Student: A methionine lying between two cysteines stands out at this site. It belongs to our target, an HMA domain-containing protein from Eubacteriales, and the binder is a nanobody.

Target sequence: MEKVTLTIDGMMCGMCESHICDAIRKNFEVKKVTASHKKKEAVVLTDLPLPKAQMKKVLGALGYTLVDMRSEPYAPKTGLKRLFGK

Starting nanobody: QVQLVESGGGLVQTGGSLRLSCAASGRTSSTPSMGWFRQAPGKEREFVSSINWIIDFTFYANSVKGRFTISRDNAKNTVYLQMNSLKAEDTAVYYCAAARDGIDIWTGRRGSLYWGQGTQVTVSS

Backbone model:
Amino acid sequence: MEKVTLTIDGMMCGMCESHICDAIRKNFEVKKVTASHKKKEAVVLTDLPLPKAQMKKVLGALGYTLVDMRSEPYAPKTGLKRLFGK
Amino acid sequence: QVQLVESGGGLVQTGGSLRLSCAASGRTSSTPSMGWFRQAPGKEREFVSSINWIIDFTFYANSVKGRFTISRDNAKNTVYLQMNSLKAEDTAVYYCAAARDGIDIWTGRRGSLYWGQGTQVTVSS
């Protein structure tokens, strides 16, 4: 599982957070997505690659700008065993 | 220029349904998104719903989720708002809006949108 952090310009309020999360859920297969207009970020948990070009197209079509997209391995907080993929 | 003509407003009882239509004409090829706003007496104009056909995406204000459905007929350059389970608080003038210059109506500045003349929806108990 990967934790993908998107830096997004143009997210001004809580409704923008919902707008972006709904669009990501519609266009990508994800386990979880959250967004914060204060941090200008969306965080996606996924088992599948998120194509950057497609993400840029989706956000751009709605008037947002994808500034940065970075991923890291994600491990469940409550695991009793060693973390997967770090 | 884009011209927008709304229709379908009227008087309906609580729990009833109405279907609003908004026909777009003129230079519509650069308009990727249309939607609906409403304004009740003494209140600011508020967002209701939008459709973006670049990515086939619909979006709704929380107050209308599950009751209203936005759709588009590409052949007619027309969007519809199906309003079910209407409540007294849905009483307002409903305005159609269209995006200008490739920007979605949700994120676009309201002064930069094309606007229709409005259609009255009145929900009586």
């Amino acid at each position: 599982m990967e934790k993908v952090t998107l830096t997004i310009d143009g997210m001004m309020c809580g409704m923008c957070e919902s707008h972006i999360c709904d669009a990501i859920r519609k266009n990508f297969e994800v386990k979880k997505v959250t967004a914060s207009h204060k941090k200008k970020e969306a965080v996606v948990l996924t088992d599948l690659p998120l194509p950057k070009a497609q993400m840029k197209k989706v956000l751009g079509a709605l008037g947002y700008t994808l500034v940065d997209m970075r991923s890291e391995p994600y491990a469940p907080k409550t695991g009793l065993k060693r973390l997967f993929g770090k | 220029q884009v011209q927008l003509v709304e229709s379908g407003g009227g008087l309906v009882q609580t729990g009833g349904s109405l279907r609003l239509s908004c026909a777009a004409s003129g230079r519509t090829s650069s308009t990727p998104s249309m939607g609906w706003f409403r304004q009740a007496p003494g209140k600011e104009r508020e967002f209701v719903s939008s459709i973006n056909w670049i990515i086939d995406f619909t979006f709704y204000a929380n107050s209308v989720k599950g009751r209203f459905t936005i759709s588009r007929d590409n052949a007619k350059n027309t969007v519809y708002l199906q309003m079910n389970s209407l409540k007294a608080e849905d009483t307002a003038v409903y305005y159609c809006a269209a995006a200008r210059d490739g920007i979605d109506i949700w994120t676009g500045r309201r002064g930069s949108l094309y606007w229709g003349q409005g259609t009255q929806v009145t929900v009586s108990s």

With both chains numbered sequentially, what does the binder face?

Tutor: That methionine is the target's Met15, on a helix that also carries His19 and Lys26. A second helix presents Val58, Ala61 and Leu62, followed by Gly63 and Tyr64 in a loop. The binder meets them with CDR2 and CDR3. All structures here, and every gain or loss in binding, are computed predictions that no measurement has confirmed. Each replacement is judged against the reference, the best design so far.

Student: The first round changes the binder's isoleucine 55 to phenylalanine. This CDR2 residue rests against the target's Val58, Ala61 and Leu62. What happens?

Tutor: Predicted affinity falls sharply, and the nanobody can't be placed reliably. A rigid ring probably needs more room than that helix face offers. The starting design remains the reference.

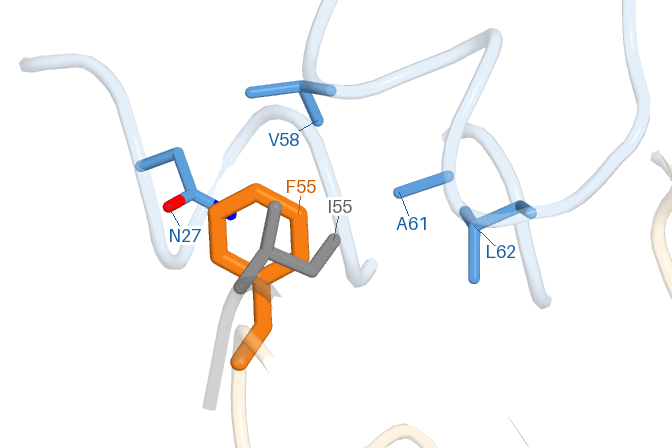
Isoleucine 55 to phenylalanine near Val58, Ala61 and Leu62, with the old side chain gray, the new one orange and target residues blue. Only one of the repeated predictions is pictured each time, with dashes for its possible hydrogen bonds; only those that persist from model to model count as bonds in the text.

Student: What about asparagine 52 to tryptophan, also in CDR2? The asparagine hydrogen-bonds to the target backbone at Ala61 and touches Leu62.

Tutor: That variant is a much poorer predicted binder, with no dependable binding geometry, so it is dropped. Tryptophan is unlikely to reproduce a small amide's bond so close to the target backbone.

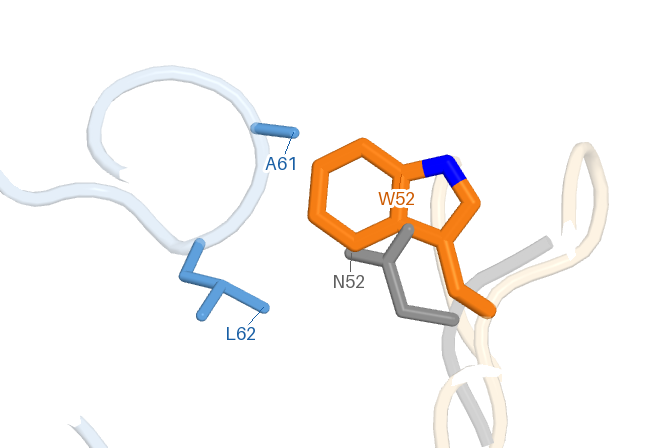
Asparagine 52 to tryptophan, overlaid on the reference pose beside Ala61 and Leu62.

Student: The binder's Phe57 in CDR2 touches the target's His19, Asp22, Ala23, Lys26 and Leu62. How does phenylalanine 57 to serine fare?

Tutor: It comes out far behind in the prediction, and its placement is uncertain. The ring spans both target helices, which a short polar side chain presumably cannot do. Phe57 stays.

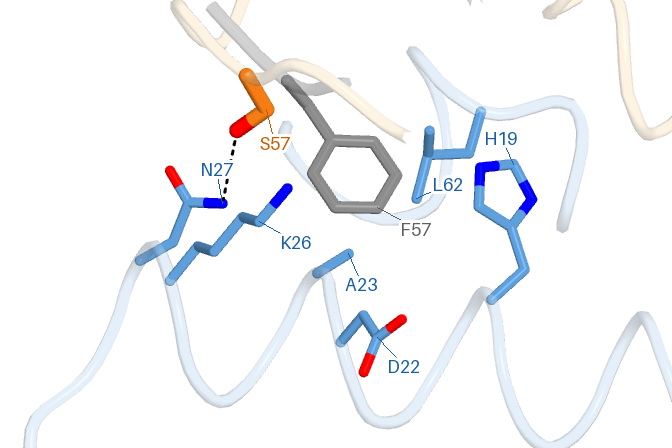
Phenylalanine 57 to serine amid His19, Asp22, Ala23, Lys26 and Leu62.

Student: In CDR3, Asp104 leans on the target's Leu62. Suppose we change aspartate 104 to glutamate?

Tutor: The replacement is predicted to be harmful and isn't kept. Glutamate still touches Leu62, so the contacts don't explain the loss. A longer charged side chain may simply gain nothing beside a hydrophobic residue.

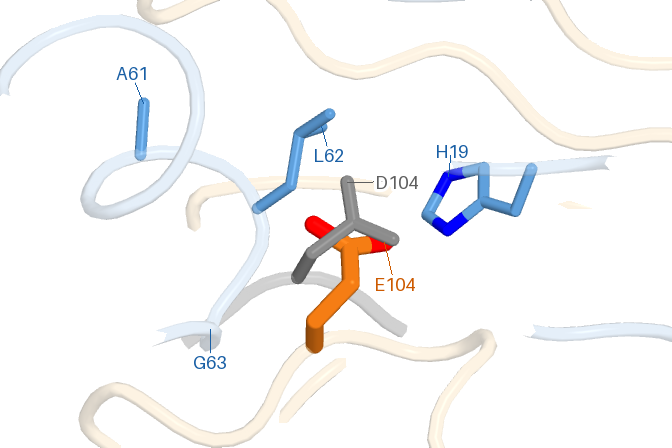
Aspartate 104 to glutamate near Ala61, Leu62 and Gly63.

Student: Next is phenylalanine 59 to threonine, in CDR2. The ring lies against the target's Met15, Ser18 and His19.

Tutor: Predicted affinity falls a long way, with no trustworthy complex. Threonine likely lacks the flat surface to cover that stretch of helix, and the reference stands.

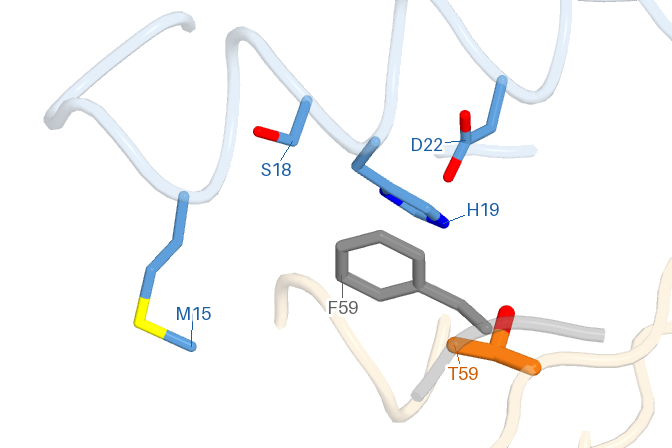
Phenylalanine 59 to threonine facing Met15, Ser18 and His19.

Student: The binder's Asp56 in CDR2 forms a salt bridge with the target's Lys26. What does aspartate 56 to tyrosine do?

Tutor: It gives a poorer predicted binder, which we set aside. Tyrosine only grazes Lys26, so the charge pairing seems to be lost with little packing in return.

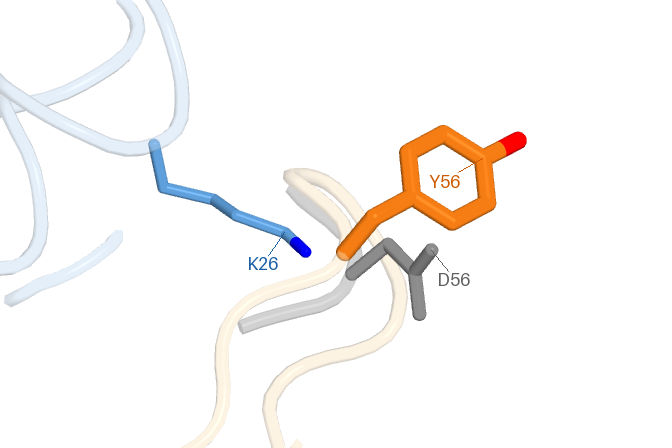
Aspartate 56 to tyrosine beside Lys26.

Student: And tryptophan 106 to glutamate? This CDR3 residue contacts the target's Met15 and His19, with hydrogen bonds to His19 and Tyr64.

Tutor: That is predicted to be very harmful, and no convincing arrangement emerges. Exchanging an aromatic surface for a charge probably suits the neighborhood of Met15 badly. It is discarded.

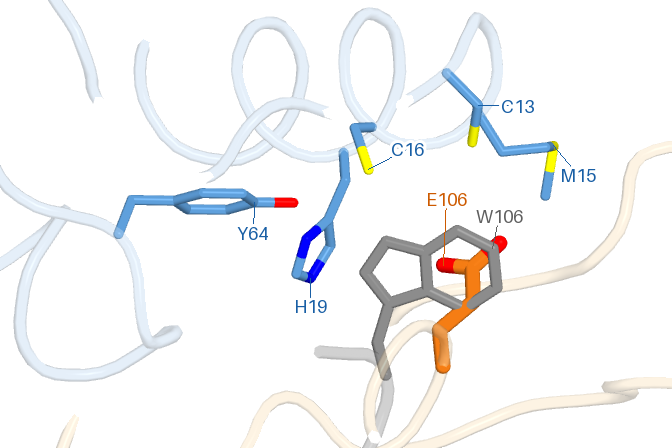
Tryptophan 106 to glutamate, overlaid on the reference pose near Met15, His19 and Tyr64.

Student: Back to the binder residue that bonds to the target's Ala61 backbone and touches Leu62: asparagine 52 to glycine?

Tutor: Predicted affinity falls steeply, leaving the binding mode unresolved. Glycine has no side chain to make that bond and may loosen the loop, so excess bulk isn't the only hazard here. Asn52 stays.

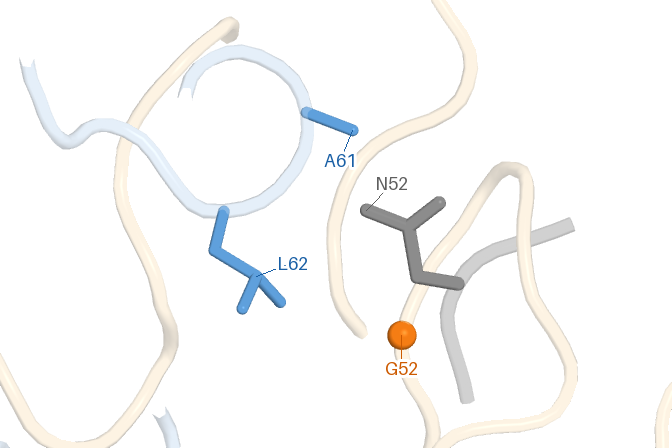
Asparagine 52 to glycine next to Ala61 and Leu62.

Student: How about aspartate 56 to histidine, again at the salt bridge with the target's Lys26?

Tutor: Histidine comes out behind in the prediction and is not adopted. Like tyrosine, it hardly reaches the lysine. Neither ring carries a negative charge, the likely shared shortcoming.

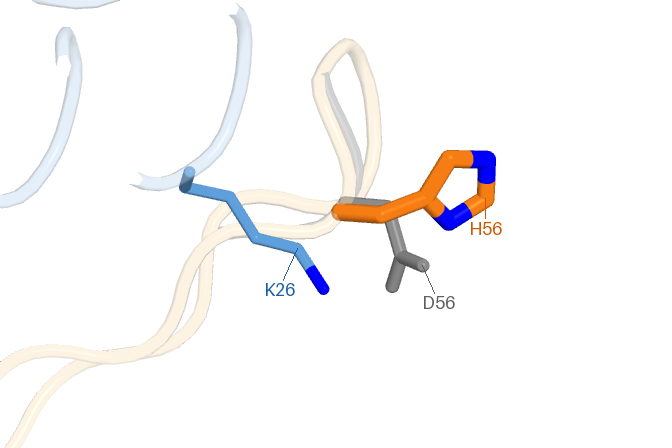
Aspartate 56 to histidine beside Lys26.

Student: This round changes isoleucine 55 to alanine, where the binder meets the target's Val58, Ala61 and Leu62.

Tutor: Predicted affinity falls, though less than with phenylalanine. Alanine keeps Leu62 and its backbone hydrogen-bonds to the target's Asn27, but the Val58 and Ala61 contacts vanish. Isoleucine appears to be the size that fills this space, and we keep it.

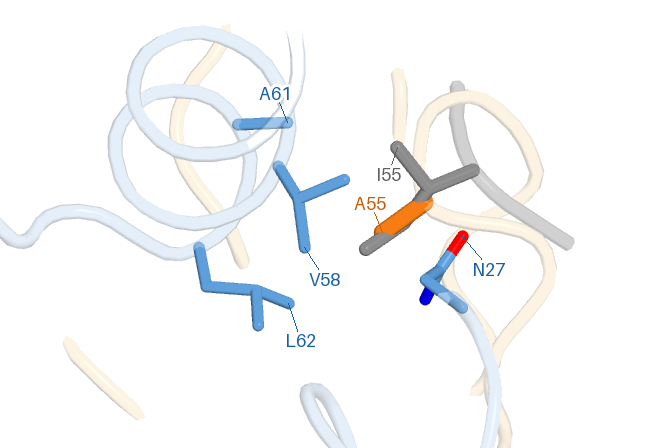
Isoleucine 55 to alanine among Asn27, Val58, Ala61 and Leu62.

Student: What of tryptophan 106 to serine? The tryptophan covers the target's Met15 and His19 and bonds to His19 and Tyr64.

Tutor: Serine makes a poorer predicted binder. It still touches and hydrogen-bonds to His19, but loses Met15 and Tyr64. Elsewhere the binder's Asp56 gains a backbone hydrogen bond with Lys26, and its Phe59 reaches Asp22. Those additions apparently can't make up for the missing ring, so the reference is unchanged.

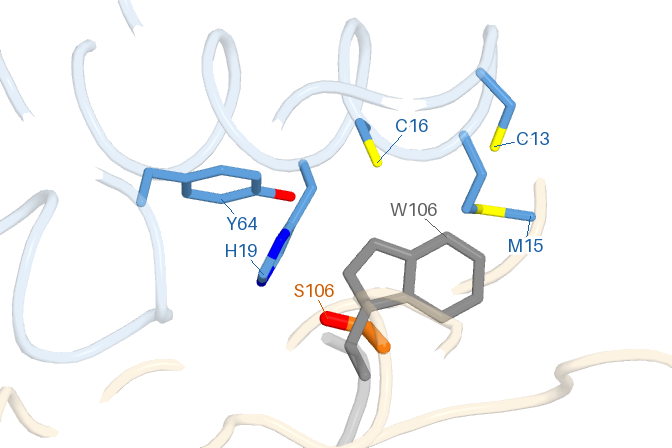
Tryptophan 106 to serine near Met15, His19 and Tyr64.

Student: Then comes phenylalanine 59 to tyrosine, on the ring facing the target's Met15, Ser18 and His19.

Tutor: It comes out far behind in the prediction, without a credible placement, and is rejected. Only a hydroxyl is added. Perhaps it has no room or no bonding partner, but the contacts can't settle that.

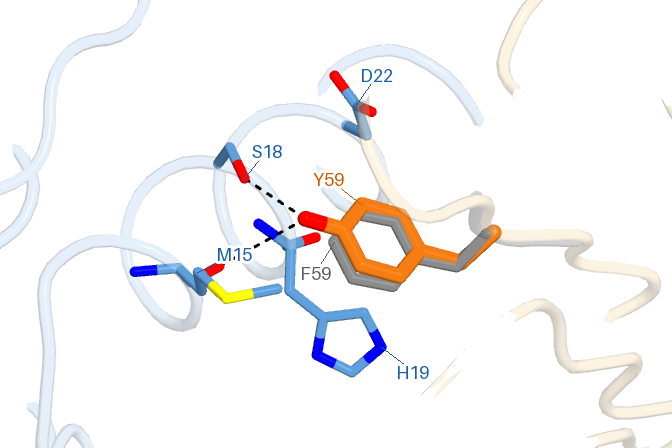
Phenylalanine 59 to tyrosine facing Met15, Ser18, His19 and Asp22.

Student: And phenylalanine 59 to leucine, against those same three target residues?

Tutor: Predicted affinity again falls heavily, and the complex is poorly defined. With threonine and tyrosine, this suggests that the spot needs phenylalanine's particular shape, since neither hydrophobicity nor aromaticity alone suffices. Phe59 stays.

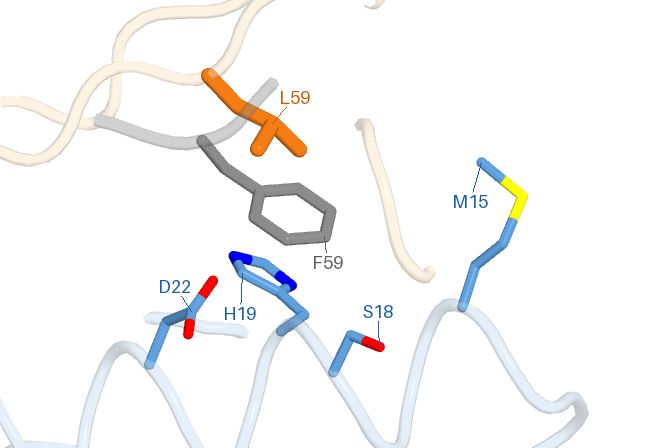
Phenylalanine 59 to leucine facing Met15, Ser18, His19 and Asp22.

Student: What about phenylalanine 57 to alanine, at the ring that reaches from the target's His19 and Lys26 across to Leu62?

Tutor: The replacement is predicted to be severely harmful, with no settled position for the nanobody. Alanine is nonpolar yet fares like serine, so lost bulk is the probable cause in both. We keep the ring.

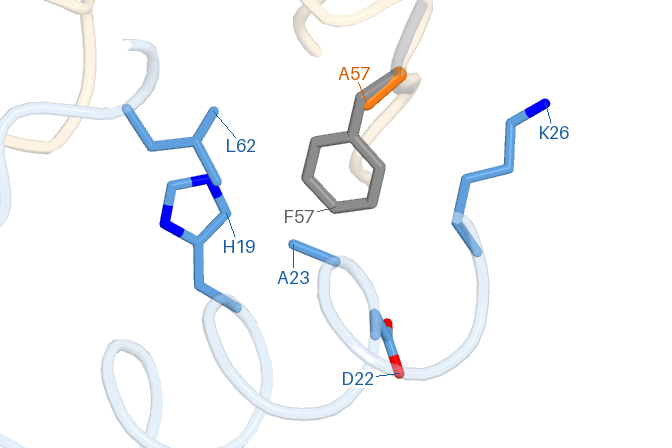
Phenylalanine 57 to alanine, overlaid on the reference pose amid His19, Asp22, Ala23, Lys26 and Leu62.

Student: Now asparagine 52 to glutamate. The asparagine sits by the target's Leu62 and bonds to the Ala61 backbone.

Tutor: This is a far poorer predicted binder, and its orientation is unclear. Asparagine can donate a hydrogen bond to a backbone carbonyl, whereas charged glutamate cannot. All three replacements remove that amide, plausibly their common problem. The starting design is still the reference.

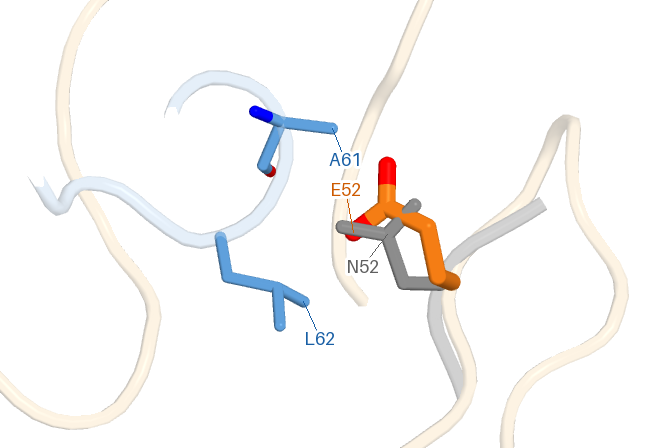
Asparagine 52 to glutamate, overlaid on the reference pose beside Ala61 and Leu62.

Student: How does tryptophan 106 to phenylalanine fare, given the tryptophan's contact with the target's Met15 and its bonds to His19 and Tyr64?

Tutor: Predicted affinity rises greatly, and this becomes the reference. Phenylalanine gives up both hydrogen bonds, but retains Met15 and His19 and adds the target's Cys16. The binder's Asp56 gains a backbone hydrogen bond with Lys26, while its Phe59 loses Met15. Considering glutamate and serine too, I infer that a nonpolar ring matters more here than hydrogen bonding, and that the smaller ring fits better.

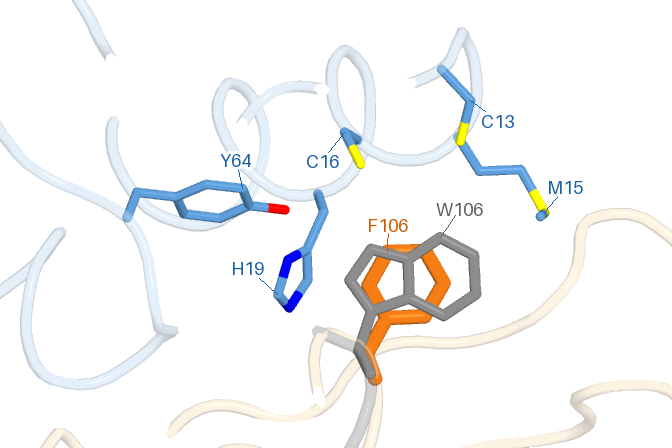
Tryptophan 106 to phenylalanine near Met15, Cys16, His19 and Tyr64.

Student: With Phe106 in place, the round changes aspartate 104 to valine. In the starting design, that aspartate touches the target's Leu62.

Tutor: Valine comes out ahead in the prediction and is carried into the reference. It nestles against the target's Gly63 and Tyr64 instead. The binder's Asn52 adds packing with Ala61 and its Phe59 regains Met15, although its Asp56 loses the Lys26 salt bridge and its Thr107 loses Tyr64 and a hydrogen bond to the Leu62 backbone. A compact, uncharged side chain probably suits this loop, but so many shifts make the cause uncertain.

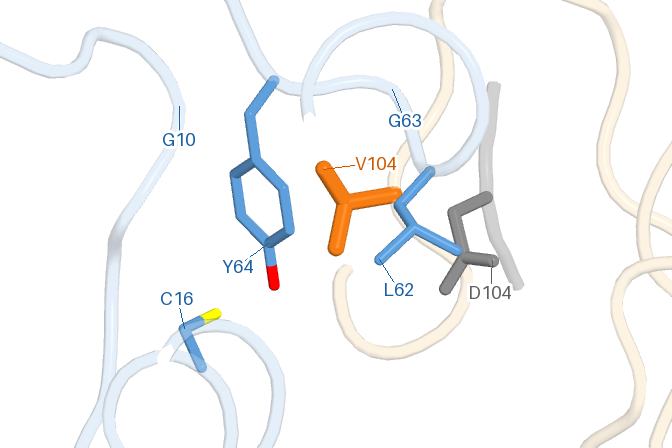
Aspartate 104 to valine near Leu62, Gly63 and Tyr64, with the old binder overlaid on the new pose.

Student: And valine 104 to isoleucine, where the valine contacts the target's Gly63 and Tyr64?

Tutor: Predicted affinity falls drastically, and no reliable structure results. One extra carbon may be too much so near the target backbone. Glutamate also fares worse than the shorter aspartate, which fits a limit on length. Val104 stays.

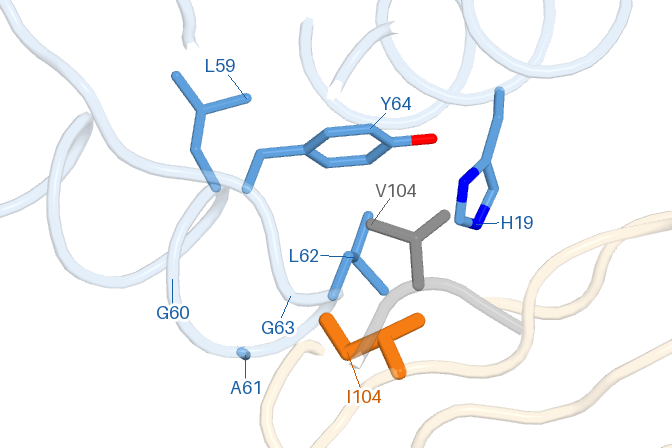
Valine 104 to isoleucine, overlaid on the reference pose near Leu62, Gly63 and Tyr64.

Student: Which design is best overall?

Tutor: The one combining tryptophan 106 to phenylalanine with aspartate 104 to valine. It is a far better predicted binder than the start, with a confidently modelled interface in which the binder's framework residue Phe47 also touches the target's Met15.

Final nanobody: QVQLVESGGGLVQTGGSLRLSCAASGRTSSTPSMGWFRQAPGKEREFVSSINWIIDFTFYANSVKGRFTISRDNAKNTVYLQMNSLKAEDTAVYYCAAARDGIVIFTGRRGSLYWGQGTQVTVSS

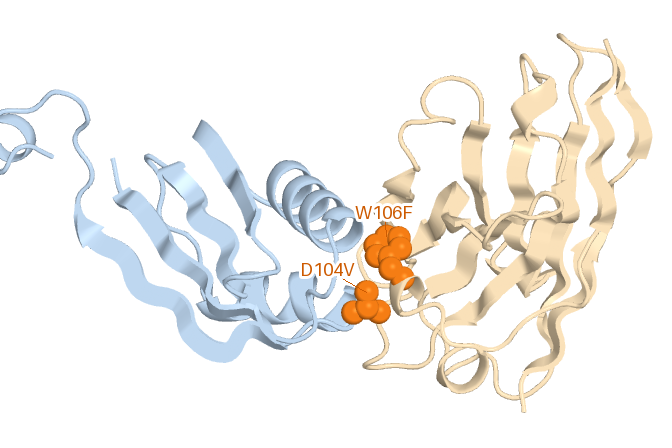
The final complex, with the target pale blue, the binder pale orange and the side chains that differ from the start as orange spheres.

Student: So what does this target want from a binder?

Tutor: The predictions favor closely fitted, mostly nonpolar side chains. Three binder phenylalanines surround the target's His19: Phe57 spans the helices, Phe59 lies along Met15 and Ser18, and Phe106 reaches Met15 and Cys16. On the other side, they favor medium-sized Ile55 against Val58, Ala61 and Leu62, compact Val104 against Gly63 and Tyr64, and Asn52's amide bonded to the Ala61 backbone. Aspartate is preferred over tyrosine or histidine at binder position 56, although the final design lacks its salt bridge.

The predictions argue against replacing Asn52, shrinking Phe57, resizing Ile55, or putting serine or glutamate at 106. Even modest changes, such as a hydroxyl on Phe59 or an extra carbon on Val104, carry a large predicted cost.